The target is the YcgL domain-containing protein P873_08430 from Xanthomonadales, or possibly one domain of it: MQAFVYKSLRRQGSYLYLARRDDFSTVPEPVLAPLGRLEFVLEFALTADRRLAQADPAVVRRNLTDRGFHLQVPPTMPDPMVDG

The starting design is a 93-residue minibinder: SEEDRIAEEFRRKFERIAEEYGRKLEELGRRGASPDEVDRTKDEGLALLRRVYAEGLKLISDPAVRAKLRDARAQAMLDLIGAAQRALARINQ

Predicted structure:
Amino acid sequence: MQAFVYKSLRRQGSYLYLARRDDFSTVPEPVLAPLGRLEFVLEFALTADRRLAQADPAVVRRNLTDRGFHLQVPPTMPDPMVDG
Amino acid sequence: SEEDRIAEEFRRKFERIAEEYGRKLEELGRRGASPDEVDRTKDEGLALLRRVYAEGLKLISDPAVRAKLRDARAQAMLDLIGAAQRALARINQ
């Protein structure tokens, strides 16, 4: 399957993956709104052997299949107060 | 094929670029550089990958081989994005 990657301009280090290019209709407003403007970065084939440094490819594939999107935040948001 | 050999050469170029910028990003993370400097360094690497890809397309016409080229660039771009995310994570600690 293909994945389409967008960078959040408001939340540095956060990326939104879509199952369909430019189709934000599947992204709930509480997820989409905090990201602000989004800039397309790349598309890639999410194959079984694809390497993703900050995510489990199987989880990303399931999210894209089931919900149409996957939100990837920086892995070291260690603040227990949760800021997104 | 000759185009397969060319694509493999470009794959190695993409890999070297991702490794070089990955090291730069890791160093920025270690020294606590600004998030903007991390973002600029990541964007420089992505821009270079795009330019090198465009050069590869001048030498490769077979759609199947072009798909390999595109896939190799994508992996390098993902590696750069991951390195930038790790650097930001370290800076924010």
């Amino acid at each position: 399957m293909q994945a389409f990657v967008y960078k959040s301009l408001r939340r540095q280090g956060s990326y939104l993956y879509l199952a369909r290019r430019d189709d934000f209709s599947t992204v709930p407003e509480p997820v989409l709104a905090p990201l602000g403007r989004l800039e397309f970065v790349l598309e890639f084939a999410l194959t079984a052997d694809r390497r993703l440094a900050q995510a489990d490819p199987a989880v990303v594939r399931r999210n894209l299949t089931d919900r149409g999107f996957h939100l990837q935040v920086p892995p070291t948001m260690p603040d227990p107060m949760v800021d997104g | 094929s000759e185009e397969d050999r060319i694509a493999e050469e470009f794959r190695r170029k993409f890999e070297r670029i991702a490794e070089e910028y990955g090291r730069k990003l890791e160093e920025l993370g270690r020294r606590g550089a600004s998030p903007d400097e991390v973002d600029r360094t990541k964007d420089e690497g992505l821009a270079l990958l795009r330019r090198v890809y465009a050069e590869g397309l001048k030498l490769i016409s077979d759609p199947a081989v072009r798909a390999k080229l595109r896939d190799a660039r994508a992996q390098a771009m993902l590696d750069l994005i991951g390195a930038a995310q790790r650097a930001l994570a370290r800076i924010n600690q």

The site on the target combines strand residues (Lys7, Tyr15 and Phe40 through Phe44) with loops (Gln12 and Gly13, Arg50 through Gln54, and Val73 through Pro75). The binder's second helix makes mostly polar contacts, with the target's Lys7, Gln12 and Val41 backbone. Its third helix lays hydrophobic side chains against the target's Tyr15, Leu42, Phe44 and Leu52, with polar contacts on either side. Both chains have an Arg50 and a Met77, so watch which is meant.

All the structures and binding outcomes here come from computation, and none from measurement. Mutations are always in the binder, and each mutant is built on and compared with the incumbent, the best design up to that point.

Asp39Glu with Asp71Tyr underperforms badly in silico. In the starting design, Asp39 forms a salt bridge with the target's Lys7 and Asp71 forms one with the target's Arg50. The mutant has no reliable docked arrangement, so there are no new contacts to read. Glutamate keeps the charge while tyrosine trades it for a bulky ring, which makes position 71 the likelier culprit, though the pair cannot be separated.

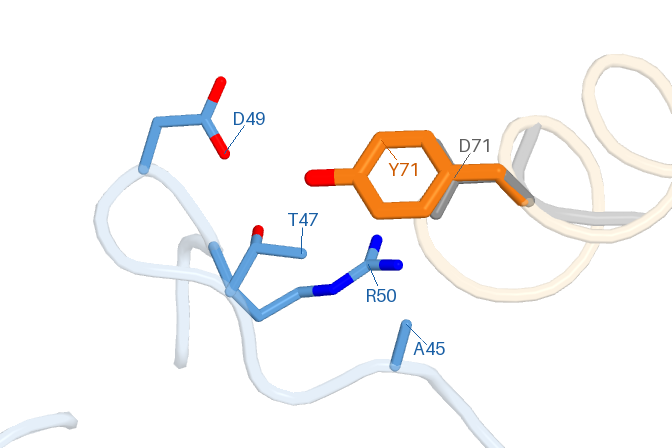
Asp71Tyr, laid onto the earlier design's pose near the target's Ala45, Thr47, Asp49 and Arg50, with the old side chain gray, the new one orange and target residues blue. These views use one predicted model apiece and draw its polar contacts as dashes; the text follows the consensus of the predictions, so the two can differ.

Arg86Thr outperforms the starting design in silico. The arginine, on the third helix, only grazes the target's Ala53 and Gln54. Threonine hydrogen-bonds to Gln54, and the backbone of binder Gly82 gains a hydrogen bond to the same residue. A short hydroxyl side chain seems to suit this loop better than a long, flexible cation. This mutant becomes the incumbent.

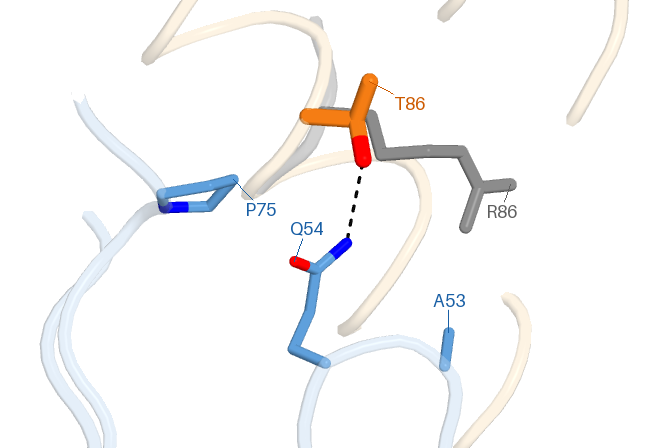
Arg86Thr beside the target's Ala53, Gln54 and Pro75.

Asp71Asn together with Leu88Phe underperforms in silico. The salt bridge from position 71 to the target's Arg50 becomes a neutral hydrogen bond. Phe88 packs against the target's Gln12, Gly13 and Pro74, where leucine makes only glancing contact in the incumbent, and binder Ala89 reaches the target's Met77. The added packing may fail to repay the lost charge pair, or the ring may carry a cost of its own.

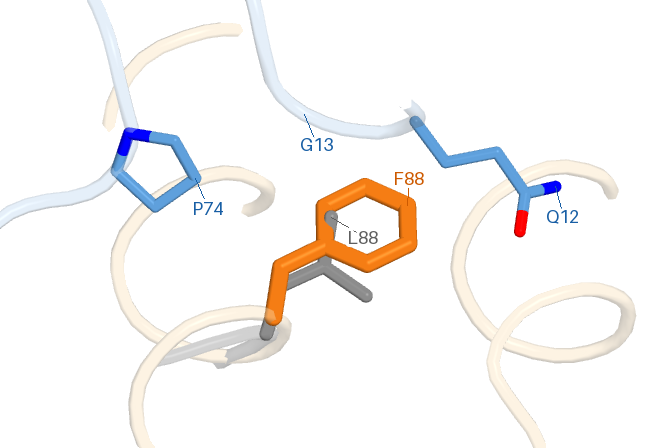
Leu88Phe with the target's Gln12, Gly13 and Pro74.

With Gln75Glu alone, the design underperforms by a wide margin in silico. Gln75, on the third helix, hydrogen-bonds to the target's Arg50 and to the backbone of its Arg51, and also lies against Arg51. An acid looks attractive beside two arginines, yet glutamate hardly reaches Arg50 and loses the rest. One plausible reason is that the glutamine amide can donate a hydrogen bond to a backbone carbonyl, which a carboxylate cannot.

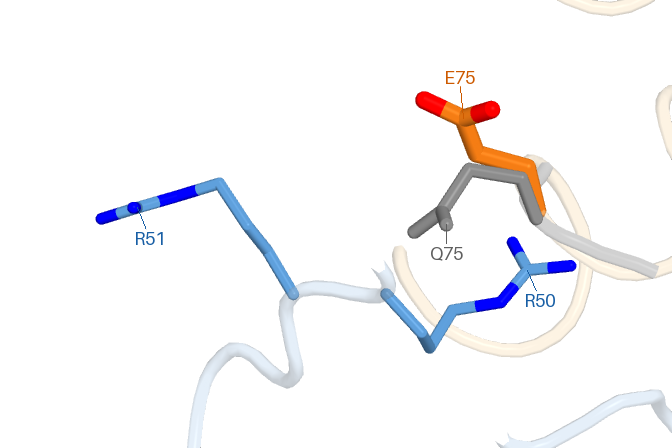
Gln75Glu next to the target's Arg50 and Arg51.

The mutant carrying Arg50Phe and Ala74Leu heavily underperforms in silico. In the incumbent, the binder's Arg50 hydrogen-bonds to the backbone of target Val41, and Ala74 sits against target Phe44. The mutant cannot be placed on the target with confidence. Phenylalanine has no side-chain donor, and leucine may be too large for the space alanine fills; either could be responsible.

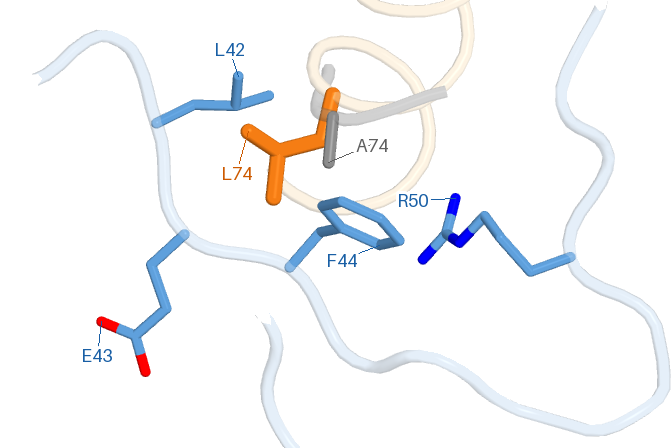
Ala74Leu among the target's Leu42, Glu43, Phe44 and Arg50.

Asp36Ser plus Gln75Asn underperforms severely in silico. On the second helix, serine gives up the aspartate's hydrogen bond to target Gln12. Asn75 still hydrogen-bonds to the target's Arg50 but loses both the backbone bond and the packing at Arg51, presumably because it is a methylene shorter. Binder Ala89 picks up the target's Met77, but with losses on both helices, neither mutation can take the blame alone.

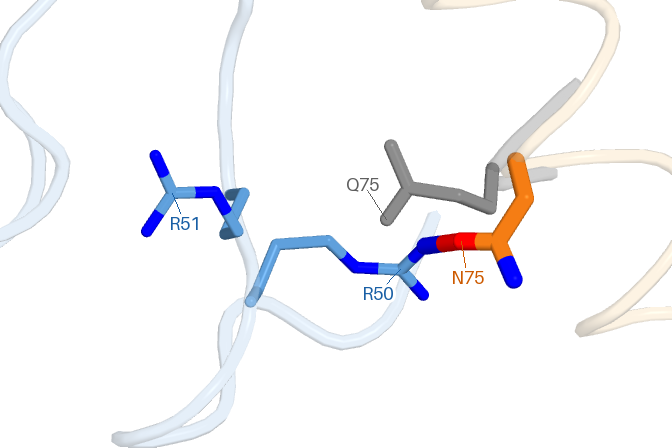
Gln75Asn beside the target's Arg50 and Arg51.

Combining Arg50Tyr and Asp71Gly gives a mutant that underperforms in silico. Tyrosine preserves the binder's hydrogen bond to the target's Val41 backbone, so arginine is not the only residue able to make it. Gly71 offers the target's Arg50 a backbone hydrogen bond in place of the salt bridge, and binder Leu78 gains contact with that arginine. The missing charge pair is a reasonable suspect, as is glycine's tendency to loosen a helix.

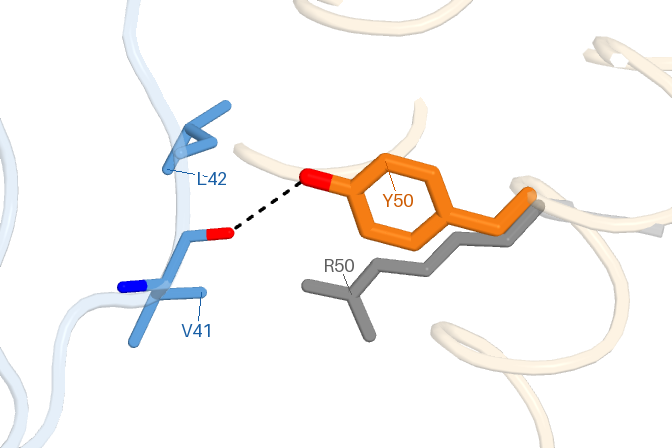
Binder Arg50Tyr with the target's Val41 and Leu42.

Lys42Thr with Gln75Asp runs level with the incumbent in silico. Threonine removes a positive charge lying close to the target's Lys7 and just brushes Tyr15, while binder Leu46 gains packing against target Val41. Asp75 forms a salt bridge with the target's Arg50 but lacks glutamine's contacts with Arg51. A gain at one position may be cancelling a loss at the other, and neither mutation is carried forward.

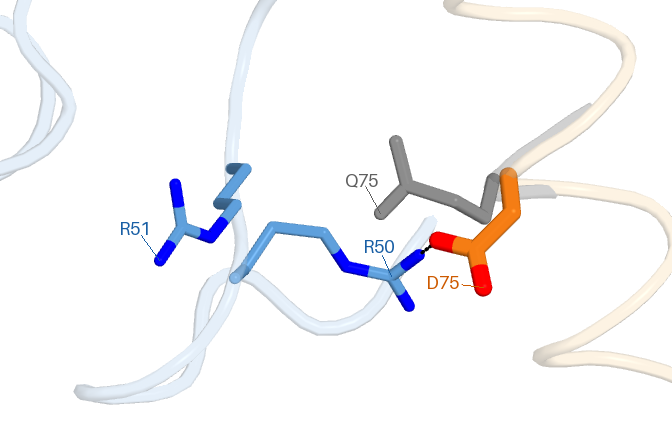
Gln75Asp near the target's Arg50 and Arg51.

Gln93Ser makes no appreciable difference in silico. The glutamine, at the binder's C-terminus beyond the third helix, rests against the target's Met77, whereas serine finds no lasting partner. This peripheral contact appears to be worth little, as is common at a mobile chain end. The incumbent keeps Gln93.

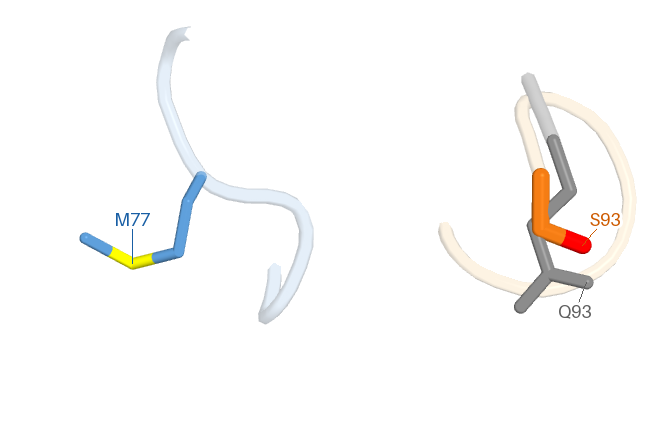
Gln93Ser and the target's Met77.

Paired with Thr86Asp, Gln75Asp strongly underperforms in silico. Asp75 again exchanges the Arg51 contacts for a salt bridge with the target's Arg50, and Asp86 keeps a hydrogen bond to target Gln54. The contacts alone do not account for so large a drop. Lys42Thr may have masked the cost of Asp75 earlier, or a charge at position 86 may be unwelcome where a neutral hydroxyl serves.

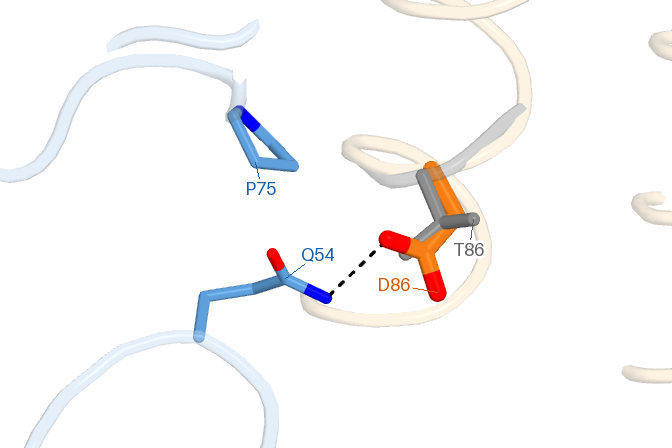
Thr86Asp with the target's Gln54 and Pro75.

Gln75Met, on its own, underperforms sharply in silico. Methionine is close to glutamine in size and packs against the target's Arg50, but the hydrogen bonds and the Arg51 contact are gone. Binder Leu78 also loses touch with target Leu52. Taken with the glutamate result, this suggests that filling the space is not enough and that the amide itself matters.

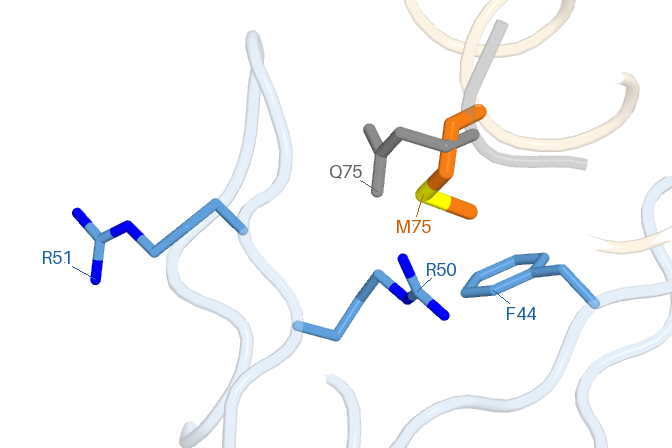
Gln75Met among the target's Phe44, Arg50 and Arg51.

The charge reversal Asp71Lys drastically underperforms in silico. Lysine scarcely contacts the target's Arg50, the aspartate's salt-bridge partner, and binder Gln75 stops packing against target Arg51. This mutant isolates position 71, and the natural reading is that replacing attraction with repulsion also unsettles the neighboring contacts on that loop.

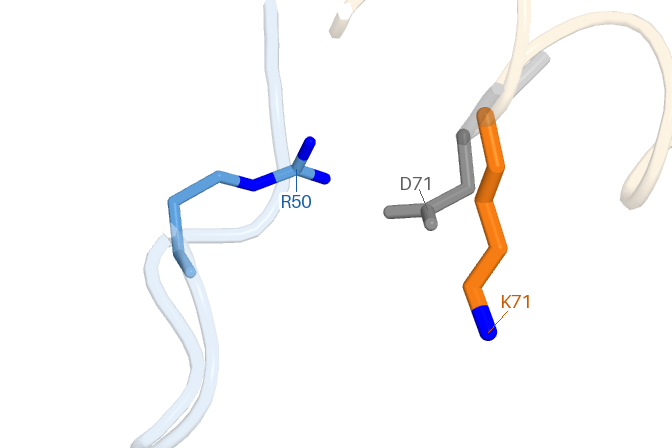
Asp71Lys facing the target's Arg50.

Lys42Arg with Gln85Asn outperforms the incumbent in silico. Arg42 is still a positive charge near the target's Lys7, but it adds a hydrogen bond to target Tyr15. Asn85 keeps the hydrogen bond to the target's Gly13 backbone and packs against Gly13 and Pro74, giving up glutamine's bond to Gln72 and its packing on Tyr15 and Gln54. Meanwhile binder Asp39 leaves Lys7 to hydrogen-bond and pack with target Gln12, and binder Leu78 gains contact with the target's Arg50.

The guanidinium's reach and the shorter amide's fit against the loops could each help, so the credit belongs to the pair. Both join Thr86 in the new incumbent.

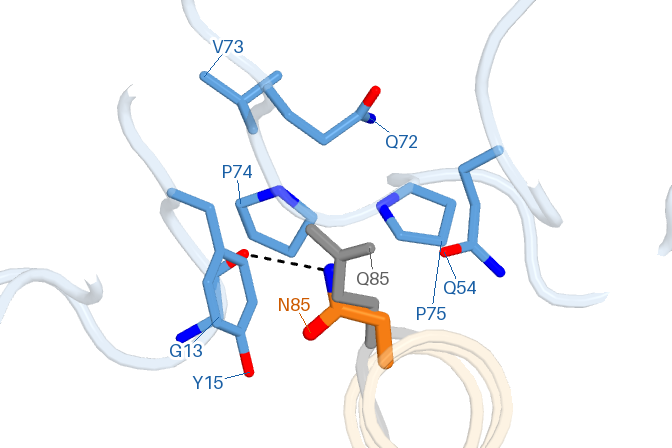
Gln85Asn with the target's Gly13, Tyr15, Gln54, Gln72 and Val73 through Pro75.

Asp71Asn and Ala74Tyr together greatly underperform in silico. No trustworthy complex emerges to show what replaces the salt bridge to the target's Arg50 or the contact with its Phe44. Asn71 appeared earlier in a mutant that still docked, which casts suspicion on the tyrosine. Both mutants that enlarge Ala74 lose their pose, consistent with tight space against Phe44, although each carries a second mutation.

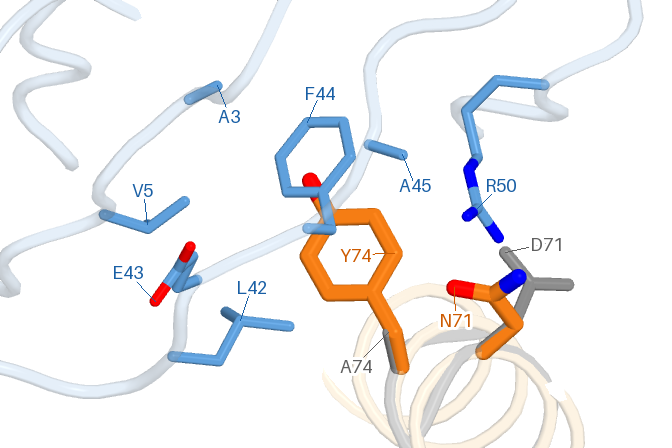
Ala74Tyr and Asp71Asn, laid onto the earlier design's pose near the target's Leu42 through Ala45 and Arg50.

A mutant with Asp71Glu and Gly82Leu underperforms in silico. Glutamate keeps the salt bridge to the target's Arg50 and adds packing and a backbone hydrogen bond at target Ala45. Leu82 packs against target Ala53, but the glycine's backbone bond to Gln54 disappears, as does the bond from binder Thr86, and Asn85 takes up Gln54 instead. The leucine may be pushing that loop out of its favored arrangement, though a cost from the longer acid cannot be excluded.

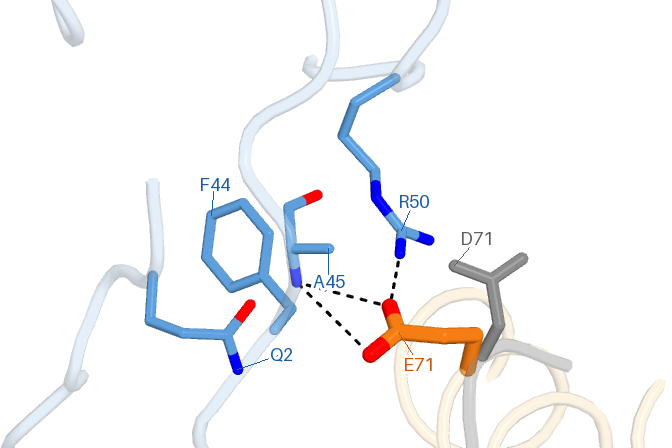
Asp71Glu among the target's Gln2, Phe44, Ala45 and Arg50.

Pro35Leu neither outperforms nor underperforms the incumbent in silico. Proline, early in the second helix, only skims the target's Gln12; leucine packs against it and hydrogen-bonds to it through the backbone. In exchange, binder Asp36 loses its bond to Gln12 and Asn85 its packing on target Pro74. This looks like an even trade, and Pro35 stays.

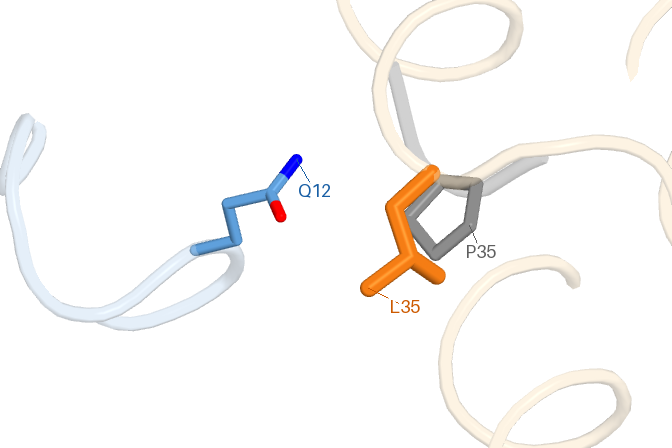
Pro35Leu beside the target's Gln12.

Leu78Ile underperforms in silico. Leu78 lies in the middle of the third helix's hydrophobic face, touching the target's Leu42, Phe44, Arg50 and Leu52. Isoleucine holds on to Phe44 and Leu52 only. The two side chains have the same volume, so shape is the likely explanation: branching at the beta carbon puts bulk near the helix rather than out across the patch.

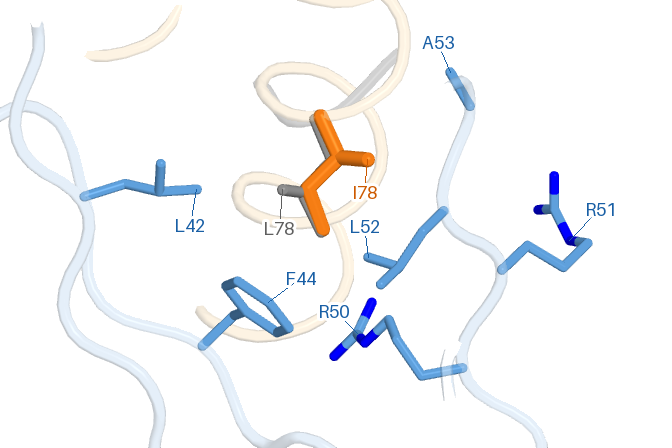
Leu78Ile against the target's Leu42, Phe44 and Arg50 through Ala53.

Asp36Trp with Leu78Gly underperforms the incumbent by a long way in silico, and no binding mode is predicted with confidence. Glycine deletes the side chain spanning the target's hydrophobic patch, while tryptophan replaces a small hydrogen-bonding partner of target Gln12 with a large ring. Since even isoleucine falls short at position 78, the glycine is probably costly, but the tryptophan may contribute too.

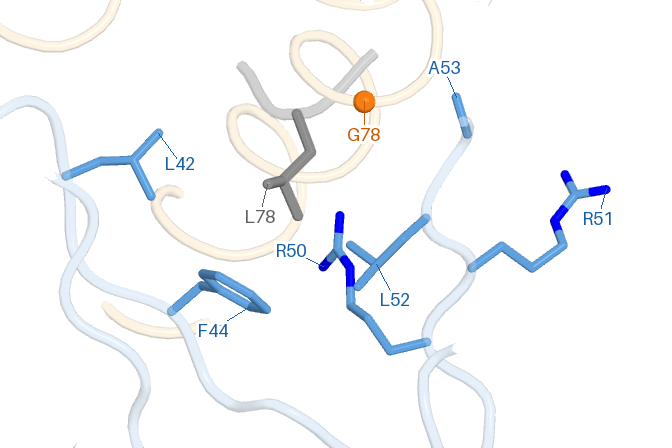
Leu78Gly with the target's Leu42, Phe44 and Arg50 through Ala53.

The best design overall carries Lys42Arg, Gln85Asn and Arg86Thr, outperforms the starting design in silico and has a confidently predicted interface: SEEDRIAEEFRRKFERIAEEYGRKLEELGRRGASPDEVDRTRDEGLALLRRVYAEGLKLISDPAVRAKLRDARAQAMLDLIGAANTALARINQ

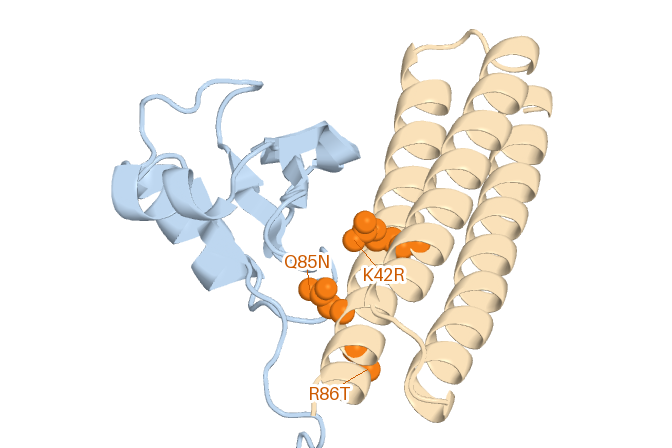
The whole final complex, with the target pale blue, the binder pale orange and the side chains that differ from the start as orange spheres.

For this target, the predictions favor a helix that covers Leu42, Phe44 and Leu52 with closely fitted hydrophobic side chains: leucine at binder position 78 and, on less direct evidence, a small alanine at 74. Binder Met77 and Ile81 extend that face over the target's Leu42 and Tyr15, though neither is varied here. At the target's Arg50 and Arg51, the preferred partners are aspartate at 71 and glutamine at 75, whose amide reaches both the arginine side chain and the loop backbone. Binder Asp79 also pairs with Arg51 in the final model.

Farther along, the models favor compact, neutral residues: Gly82 and Thr86 at the target's Gln54, and Asn85 at its Gly13. Asn85 is supported only in combination with Arg42, which bonds to target Tyr15. The rest of the second helix supplies acids at 36, 39 and 43 for the target's Gln12 and Lys7, and a donor at 50 for its Val41 backbone.

The predictions argue against a positive charge at 71, against swapping Gln75 for glutamate or methionine, and against beta branching or loss of the side chain at 78. More tentatively, they discourage bulk at 74 and 82. Changes at the rim, at positions 35 and 93, leave predicted binding about where it was, and new contacts are no sign of progress when they displace the ones already holding the target's loops.